# Reading the interface between a minibinder and a bacterial regulator

Our target is a putative transcriptional regulator from Roseobacteraceae, or possibly one domain of it. Its binding site combines strands bearing hydrophobic side chains with polar loops and acidic patches on nearby helices.

The target sequence: MMDVKVTLEQFLQLAHRRCQRSWAELSAGLRLSHNEFEYLRAIRDQEDKTTDKDNHGQHLQDVVNDLGVRKSSASAMVLKLEDRGLVARFPCRYDARAQHIILTEAGQALLASGERVYEAVARELASELPGSIARAFDQK

The starting design, a helical minibinder of 84 residues: MTEEEREEIRRRHRRGLRELRRLFREYDRAGRLDEYERLTYPLEDGGFAVMRAARTPAERAYARMLLLLYAAASKLIARARARA

Co-folded model of the target and the binder:
């Protein structure tokens, strides 16, 4: 089935518009911006990747690398999330210039709620795609 | 992760915080914060070790609890040293 012609640019536009609109609607009452959600998810994902003893993992730089953002932006966001009680930081014993970052229980709970919103956004997007294209994605 | 597992982790977390604060006050009053700091190192080492070995959400949550306890102790120590 190769006759469907959705350009990558058209898909990007659809996904972006859907994510923005649906997130705003579906996250009502959650007090979690899409950007904040991306940070919480990135921090949690670093927990899943820290199986390498040499790296220790879960540092600010790991979040910067994952998200492709400026370090100053990541620092400001992590401070905001910490002030909200959603993340915690502690010094690295092996590099005094580094801080480890982890989610609190409140951060985990808010992330889980945000993940349900994101899943609903994805379902709305999938319902707007040609079936052949929607089937190409791994459905979870 | 079941709600029962979640509640058990919460109970252990609250108990751990109480014990860390109690020990902190004792060591701080005695001028032995360096010893207190070393006593908390197993929370960090154990937290990361359990996280690396974790195969279930409950095990990950337990590892996170250990690291959060370490973070709390680190803040107590930092505040006390800033006042000195």
């Amino acid at each position: 089935m190769m006759d469907v012609k959705v350009t990558l640019e058209q898909f990007l536009q659809l996904a972006h518009r859907r994510c923005q609109r649906s997130w705003a609607e579906l996250s009502a009452g959650l007090r979690l911006s899409h950007n904040e959600f991306e940070y919480l998810r990135a921090i949690r994902d670093q927990e899943d990747k820290t199986t390498d003893k040499d790296n220790h993992g879960q540092h600010l730089q790991d979040v910067v690398n994952d998200l492709g953002v400026r370090k100053s932006s990541a620092s400001a966001m992590v401070l905001k999330l910490e002030d909200r009680g959603l993340v915690a930081r502690f010094p690295c014993r092996y590099d005094a210039r580094a801080q480890h970052i982890i989610l609190t229980e409140a951060g985990q709970a808010l992330l889980a709620s945000g993940e349900r919103v994101y899943e609903a956004v994805a379902r709305e997007l999938a319902s707007e795609l040609p079936g052949s294209i929607a089937r190409a994605f791994d459905q979870k | 992760m079941t709600e029962e597992e979640r509640e058990e982790i919460r109970r252990r977390h609250r108990r751990g915080l109480r014990e860390l604060r109690r020990l902190f006050r004792e060591y701080d009053r005695a001028g032995r914060l360096d010893e207190y700091e070393r006593l908390t190192y197993p929370l960090e080492d154990g937290g990361f070790a359990v996280m690396r070995a974790a195969r279930t959400p409950a095990e990950r949550a337990y590892a996170r609890m250990l690291l959060l306890l370490y973070a709390a102790a680190s803040k107590l120590i930092a505040r006390a040293r800033a006042r000195a």

At the outset, binder Phe48, Leu67, Tyr70 and Ala71 gather around target Phe90, and binder Leu67 and Leu68 cover target Ile102. Binder Tyr41, Glu44 and Asp45 meet target Arg93, while binder Arg10, Arg60 and Arg64 pair with target Glu105, Asp48 and Glu47, respectively.

Every structure and binding change here is a computational prediction, not a laboratory observation. Each mutant is made from, and compared with, the best design so far, which we call the reference.

## Along the target's strands and their borders

What is the binding outcome of S74T? A predicted improvement. Ser74, on the binder's third helix, only grazes target Phe90 and Pro91, whereas threonine rests against Pro91, its extra methyl group plausibly suiting the nonpolar ring. Binder Arg52 also gains contact with target Asp52, including a hydrogen bond to its backbone. This mutant becomes the reference.

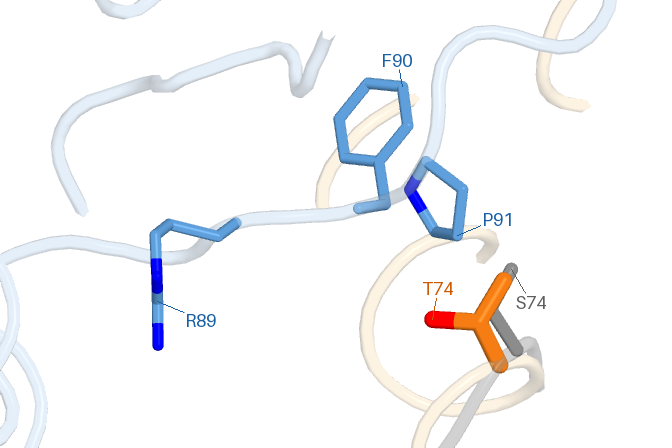
S74T beside target Arg89, Phe90 and Pro91, with the old side chain gray, the new one orange and target residues blue. Each close-up shows one of several predicted models, with close polar atoms joined by dashes; the text counts only contacts that most of the models share.

Is binding gained or reduced with M51N and R64Y together? Sharply reduced, in the prediction. Binder Met51 is only marginally engaged, but binder Arg64 forms a salt bridge with target Glu47 and leans on target Gln108. Losing that charge is a reasonable suspect, although the mutant cannot be placed reliably on the target and the mutations cannot be separated.

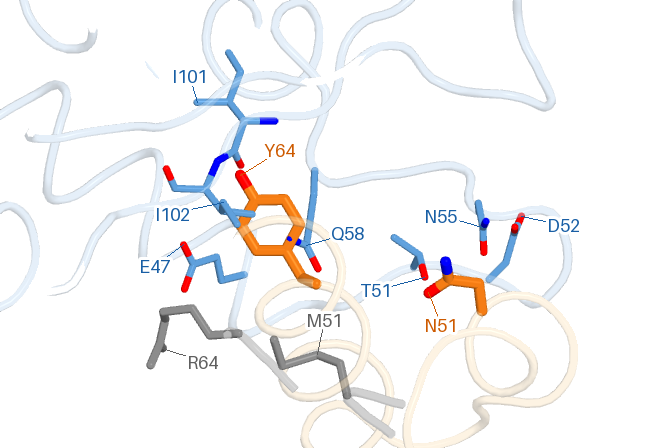
R64Y and M51N laid onto the earlier design's pose, near target Glu47, Gln58 and Ile102.

How would you classify the effect of Y41I with F48Y on affinity: enhancing, neutral or detrimental? Detrimental, as modelled. On the binder's second helix, Ile41 keeps the tyrosine's contact with target Arg93. Tyr48 retains target Phe90 but trades Thr51, Asn55 and His100 for Gly57, and binder Arg52 loses hydrogen bonds to the target loop. Perhaps the added hydroxyl fits poorly, though Y41I may contribute.

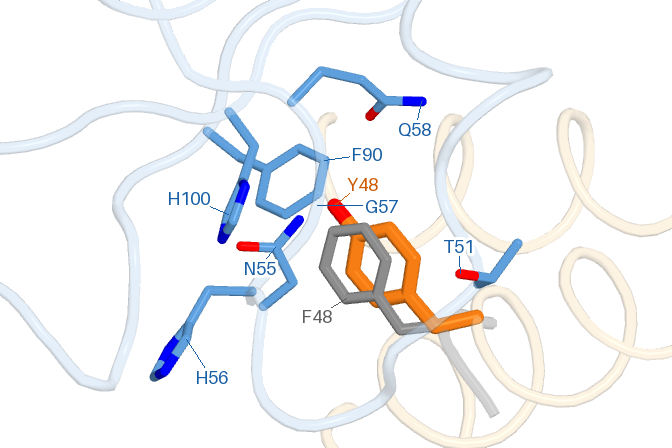
F48Y among target Thr51, Asn55, Gly57, Phe90 and His100.

Does E26R make this a weaker binder? No, predicted binding is essentially unchanged. Position 26 lies on the binder's first helix, where neither glutamate nor arginine keeps in touch with the target, which probably explains why even a charge reversal matters so little. We keep Glu26.

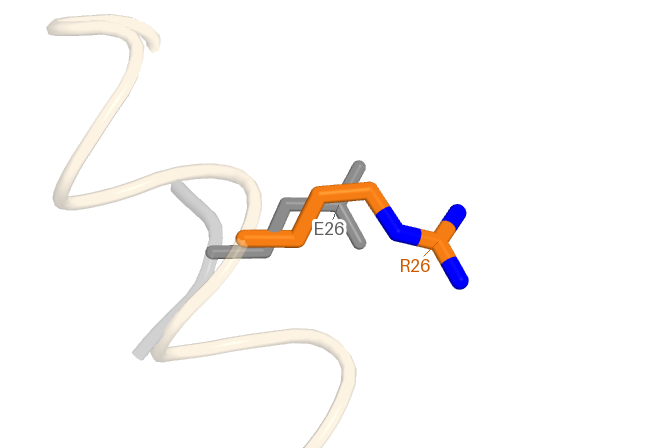
E26R on the binder, with no target residue close enough to be drawn.

Suppose someone swaps in A71W and K75R: would that be an upgrade? No, the prediction is more of a wash. Binder Trp71 extends beyond alanine's contact with target Phe90 to reach Ala88 and Thr104. However, binder position 75 loses its salt bridge to target Glu82, and binder Thr74 leaves target Pro91. The gains and losses may cancel, and neither mutation is kept.

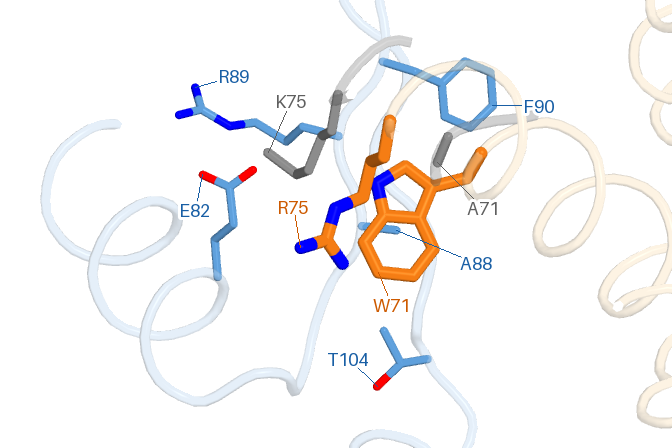
A71W and K75R with target Glu82, Ala88, Phe90 and Thr104.

Is the M51F mutant an improvement over the reference? No, it is predicted to be on par. Methionine and phenylalanine both merely brush target Glu47 and Gln58, so the ring seems to find little to cover. Binder Arg64 gains a hydrogen bond to the backbone of target Leu103, but the reference stands.

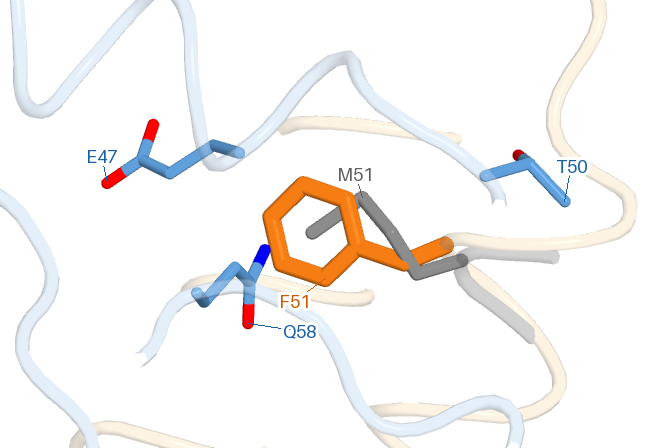
M51F near target Glu47, Thr50 and Gln58.

What happens to binding with F48N? A predicted reduction. Binder Phe48 nestles among target Thr51, Asn55, Phe90 and His100, while the smaller, polar asparagine only skims target Asp52. Binder Glu44 and Arg52 lose contacts too. Together with the tyrosine mutant, this suggests that a plain hydrophobic ring fills the space best and supports its neighbours.

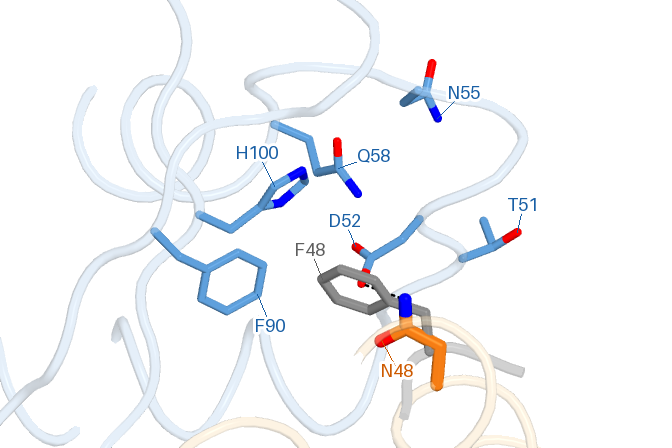
F48N among target Thr51, Asp52, Asn55, Phe90 and His100.

Do we gain or lose binding with R64K and A71Y? We are predicted to lose it. Binder Lys64 keeps the salt bridge to target Glu47 and exchanges contact with Gln108 for a hydrogen bond to the Leu103 backbone. Binder Tyr71 spreads along the target strand and hydrogen-bonds to target Glu82. As in the tryptophan mutant, binder Thr74 leaves target Pro91, hinting at crowding, but the contacts do not settle the cause.

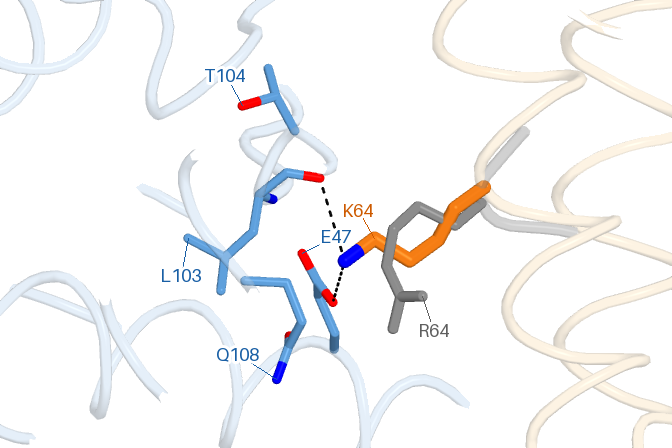
R64K beside target Glu47, Leu103, Thr104 and Gln108.

## Around the target's Arg93 loop and acidic helix

Is R11E with E44S enhancing, neutral or detrimental for affinity? Enhancing, by prediction. Binder position 11 makes no lasting contact in either form. Ser44 gives up glutamate's salt bridge to target Arg93 and only grazes that residue and Phe90, yet binder Tyr70 now lies against Arg93. A smaller side chain may let the arginine settle against the ring, though a longer-range effect of R11E remains possible. Both mutations join the reference.

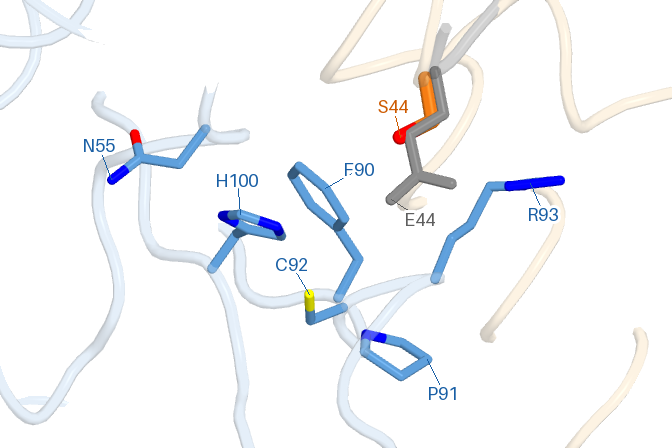
E44S near target Asn55, Phe90, Arg93 and His100.

Do M51F and A53R make this a weaker binder? No, a stronger one is predicted, and both are carried forward. Binder position 51 still only brushes the target, and position 53 stays clear of it. The gains lie elsewhere: binder Arg52 hydrogen-bonds to target Thr51 and Asn55, and binder Arg64 to the backbone of target Leu103. M51F alone is neutral in an earlier reference, so the benefit could come from A53R or from the combination of changes.

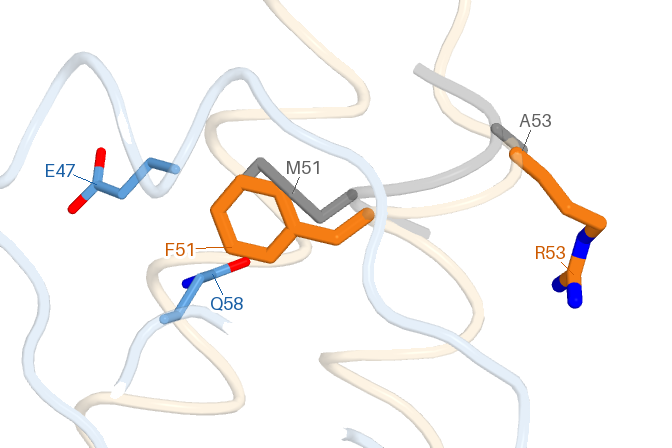
M51F and A53R with target Glu47 and Gln58.

Suppose we swap in Y41Q and R60K: is that an upgrade? No, computed binding stays about level. Binder Gln41 remains against target Arg93 and adds a hydrogen bond, while binder Lys60 preserves the salt bridge to target Asp48. Binder Arg64 loses hydrogen bonds to target Leu103 and Gln108. Both replacements appear to do their predecessors' jobs, and the reference is unchanged.

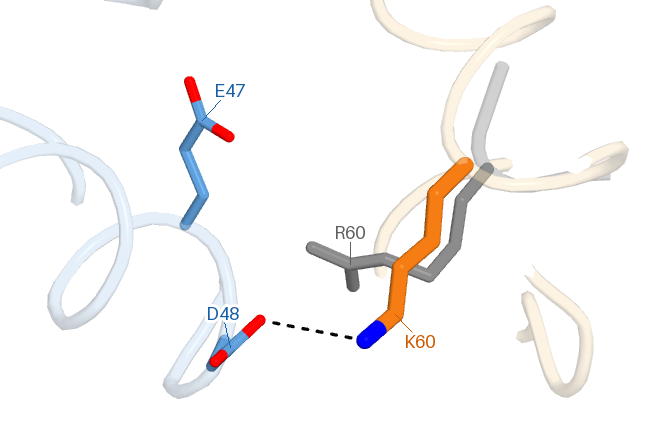
R60K beside target Glu47 and Asp48.

Is the mutant with R60K and Y70D an improvement over the reference? No, it is a large predicted step backward, with no dependable bound structure to inspect. In the reference, binder Tyr70 lies against target Phe90 and Arg93. Since R60K is tolerated in the previous pair, suspicion falls on Y70D, which replaces that broad ring with a small, charged group.

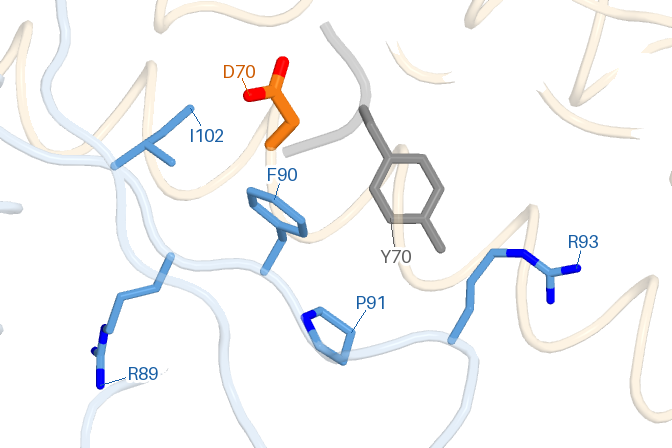
Y70D laid onto the earlier design's pose, near target Phe90, Pro91, Arg93 and Ile102.

What is the binding outcome of S44E with T74S? A large predicted reduction, and again the mutant's placement is uncertain. In the reference, binder Ser44 now sits against target Arg93, and binder Thr74 against target Pro91. Both mutations restore starting residues, so a loss fits the earlier results, but the contacts do not explain its size.

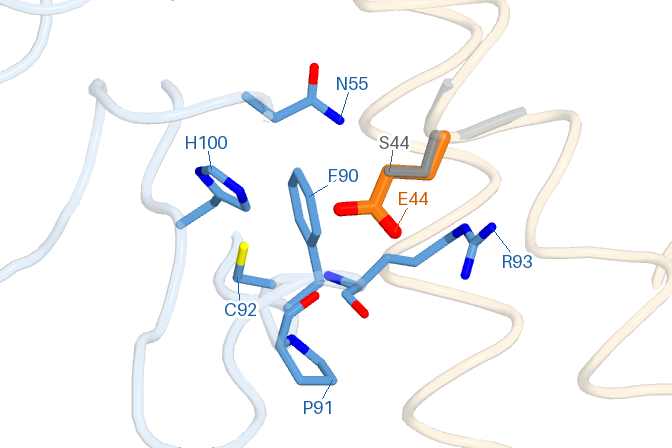
S44E laid onto the earlier design's pose, near target Phe90, Arg93 and His100.

## The polar rim of the site

Is binding gained or reduced with Y41D and D45E? Greatly reduced, as modelled. Binder Asp41 loses the tyrosine's contact with target Arg93. Binder Glu45 keeps the salt bridge to that arginine but lacks aspartate's hydrogen bond to target Tyr94, and binder Ser44, Phe48 and Arg52 all shed contacts. Negative charge alone apparently does not satisfy this loop, where shape and reach also seem to matter.

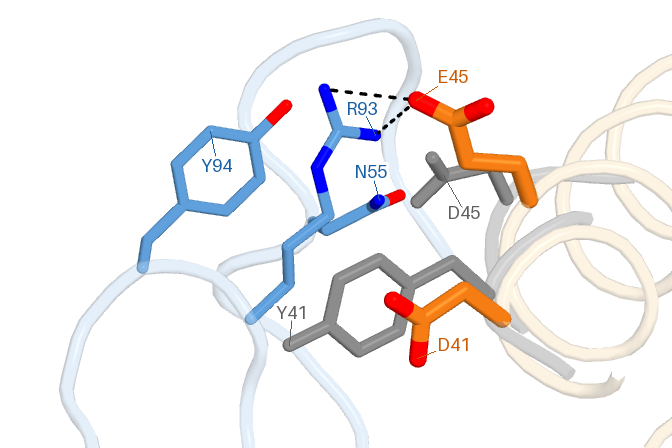
D45E and Y41D with target Asn55, Arg93 and Tyr94.

Would you call R52T enhancing, neutral or detrimental? Detrimental to predicted affinity. Binder Arg52 stretches along target Thr50, Thr51 and Asp52, hydrogen-bonding to Thr51, Asn55 and the Asp52 backbone. Threonine just reaches the two target threonines and makes none of those bonds, presumably because it is too short.

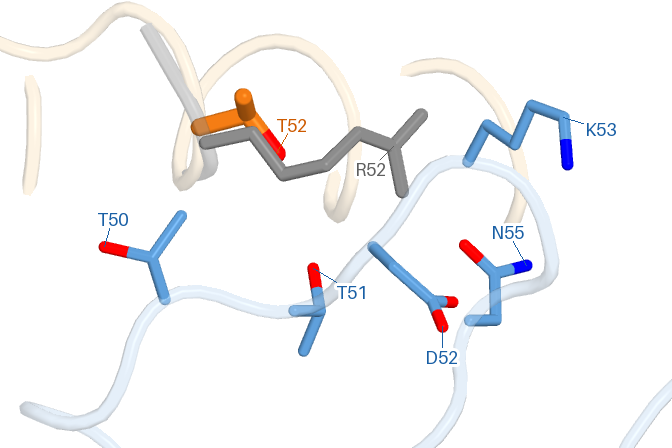
R52T beside target Thr50, Thr51, Asp52, Lys53 and Asn55.

Do R10K and D45L weaken the binder? Yes, it is predicted to be much weaker. Binder Lys10, though still positive, loses arginine's salt bridge to target Glu105. Binder Leu45 can supply neither the salt bridge to target Arg93 nor the hydrogen bond to Tyr94, and binder Ser44 and Arg52 also lose contacts. With polar links broken in separate places, we cannot apportion the blame.

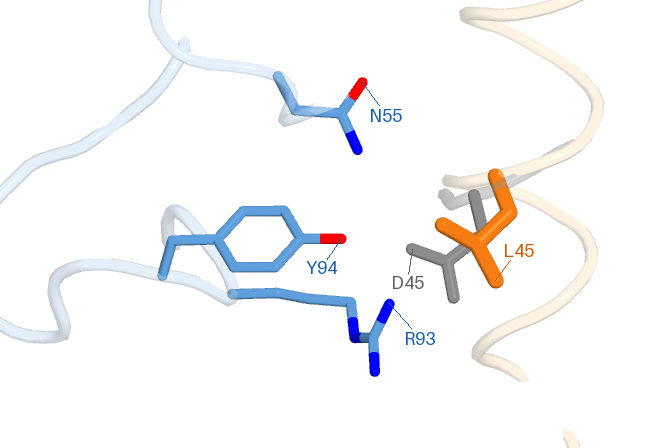
D45L near target Asn55, Arg93 and Tyr94.

Does the mutant with R60Y and Y70M improve on the reference? No, it is a computed step backward. Binder Tyr60 contacts target Glu47 and Asp48, with a hydrogen bond to Asp48 replacing the salt bridge. Binder Met70 holds target Phe90 but releases Arg93, and binder Asp45 loses its bond to target Tyr94. New contacts elsewhere, with target Phe90 and Gln58, apparently fail to compensate.

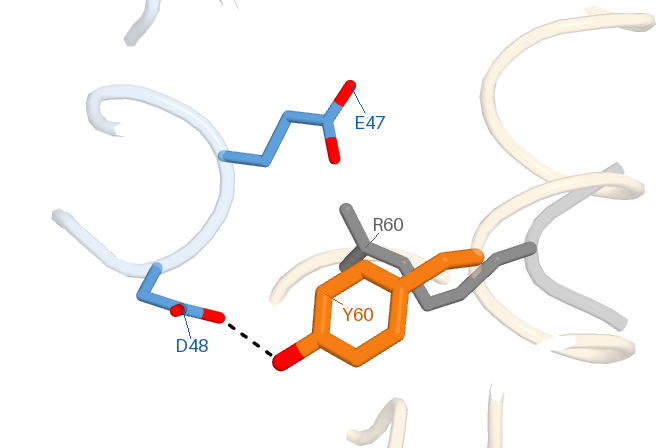
R60Y beside target Glu47 and Asp48.

## The interface as a whole

The best design carries R11E, E44S, M51F, A53R and S74T. It is predicted to bind far better than the starting design, and its interface is modelled with confidence.

Its sequence: MTEEEREEIRERHRRGLRELRRLFREYDRAGRLDEYERLTYPLSDGGFAVFRRARTPAERAYARMLLLLYAAATKLIARARARA

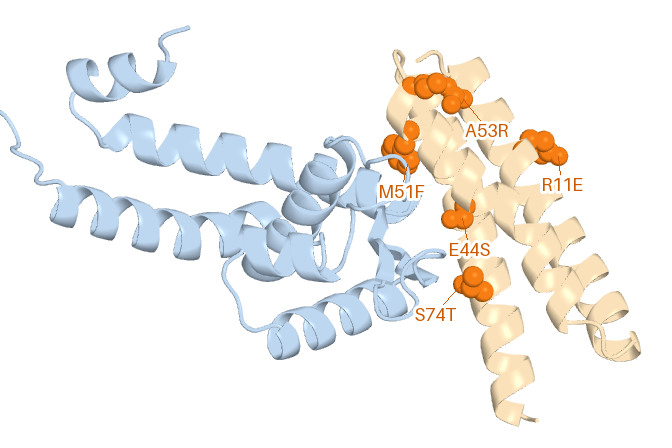
The whole final complex, with the target pale blue, the binder pale orange and side chains that differ from the start as orange spheres.

So what does this target want? The predictions favor a hydrophobic centre over target Phe90 and Ile102, built from binder Phe48, Leu67, Leu68, Tyr70 and Ala71, with Thr74 against target Pro91. At the target's Arg93 loop, they favor binder Asp45 and, at position 41, tyrosine or perhaps glutamine. Serine also appears preferable to glutamate at binder position 44, though that evidence comes only from paired mutations.

Around the rim, the favored design uses long, positive side chains: binder Arg52 follows the target loop around Thr51, while binder Arg10, Arg60, Arg64 and Lys75 meet target Glu105, Asp48, Glu47 and Glu82, respectively. Lysine seems acceptable at binder position 60.

The most direct predicted warnings are against shrinking binder Phe48 or Arg52 to a small polar residue. Paired mutants also counsel against removing the ring at binder position 70 or the charges at 45, 60 and 64, and show no net benefit from bulk at 71. Throughout, the predictions favor keeping the hydrophobic centre snug and the polar contacts around it intact.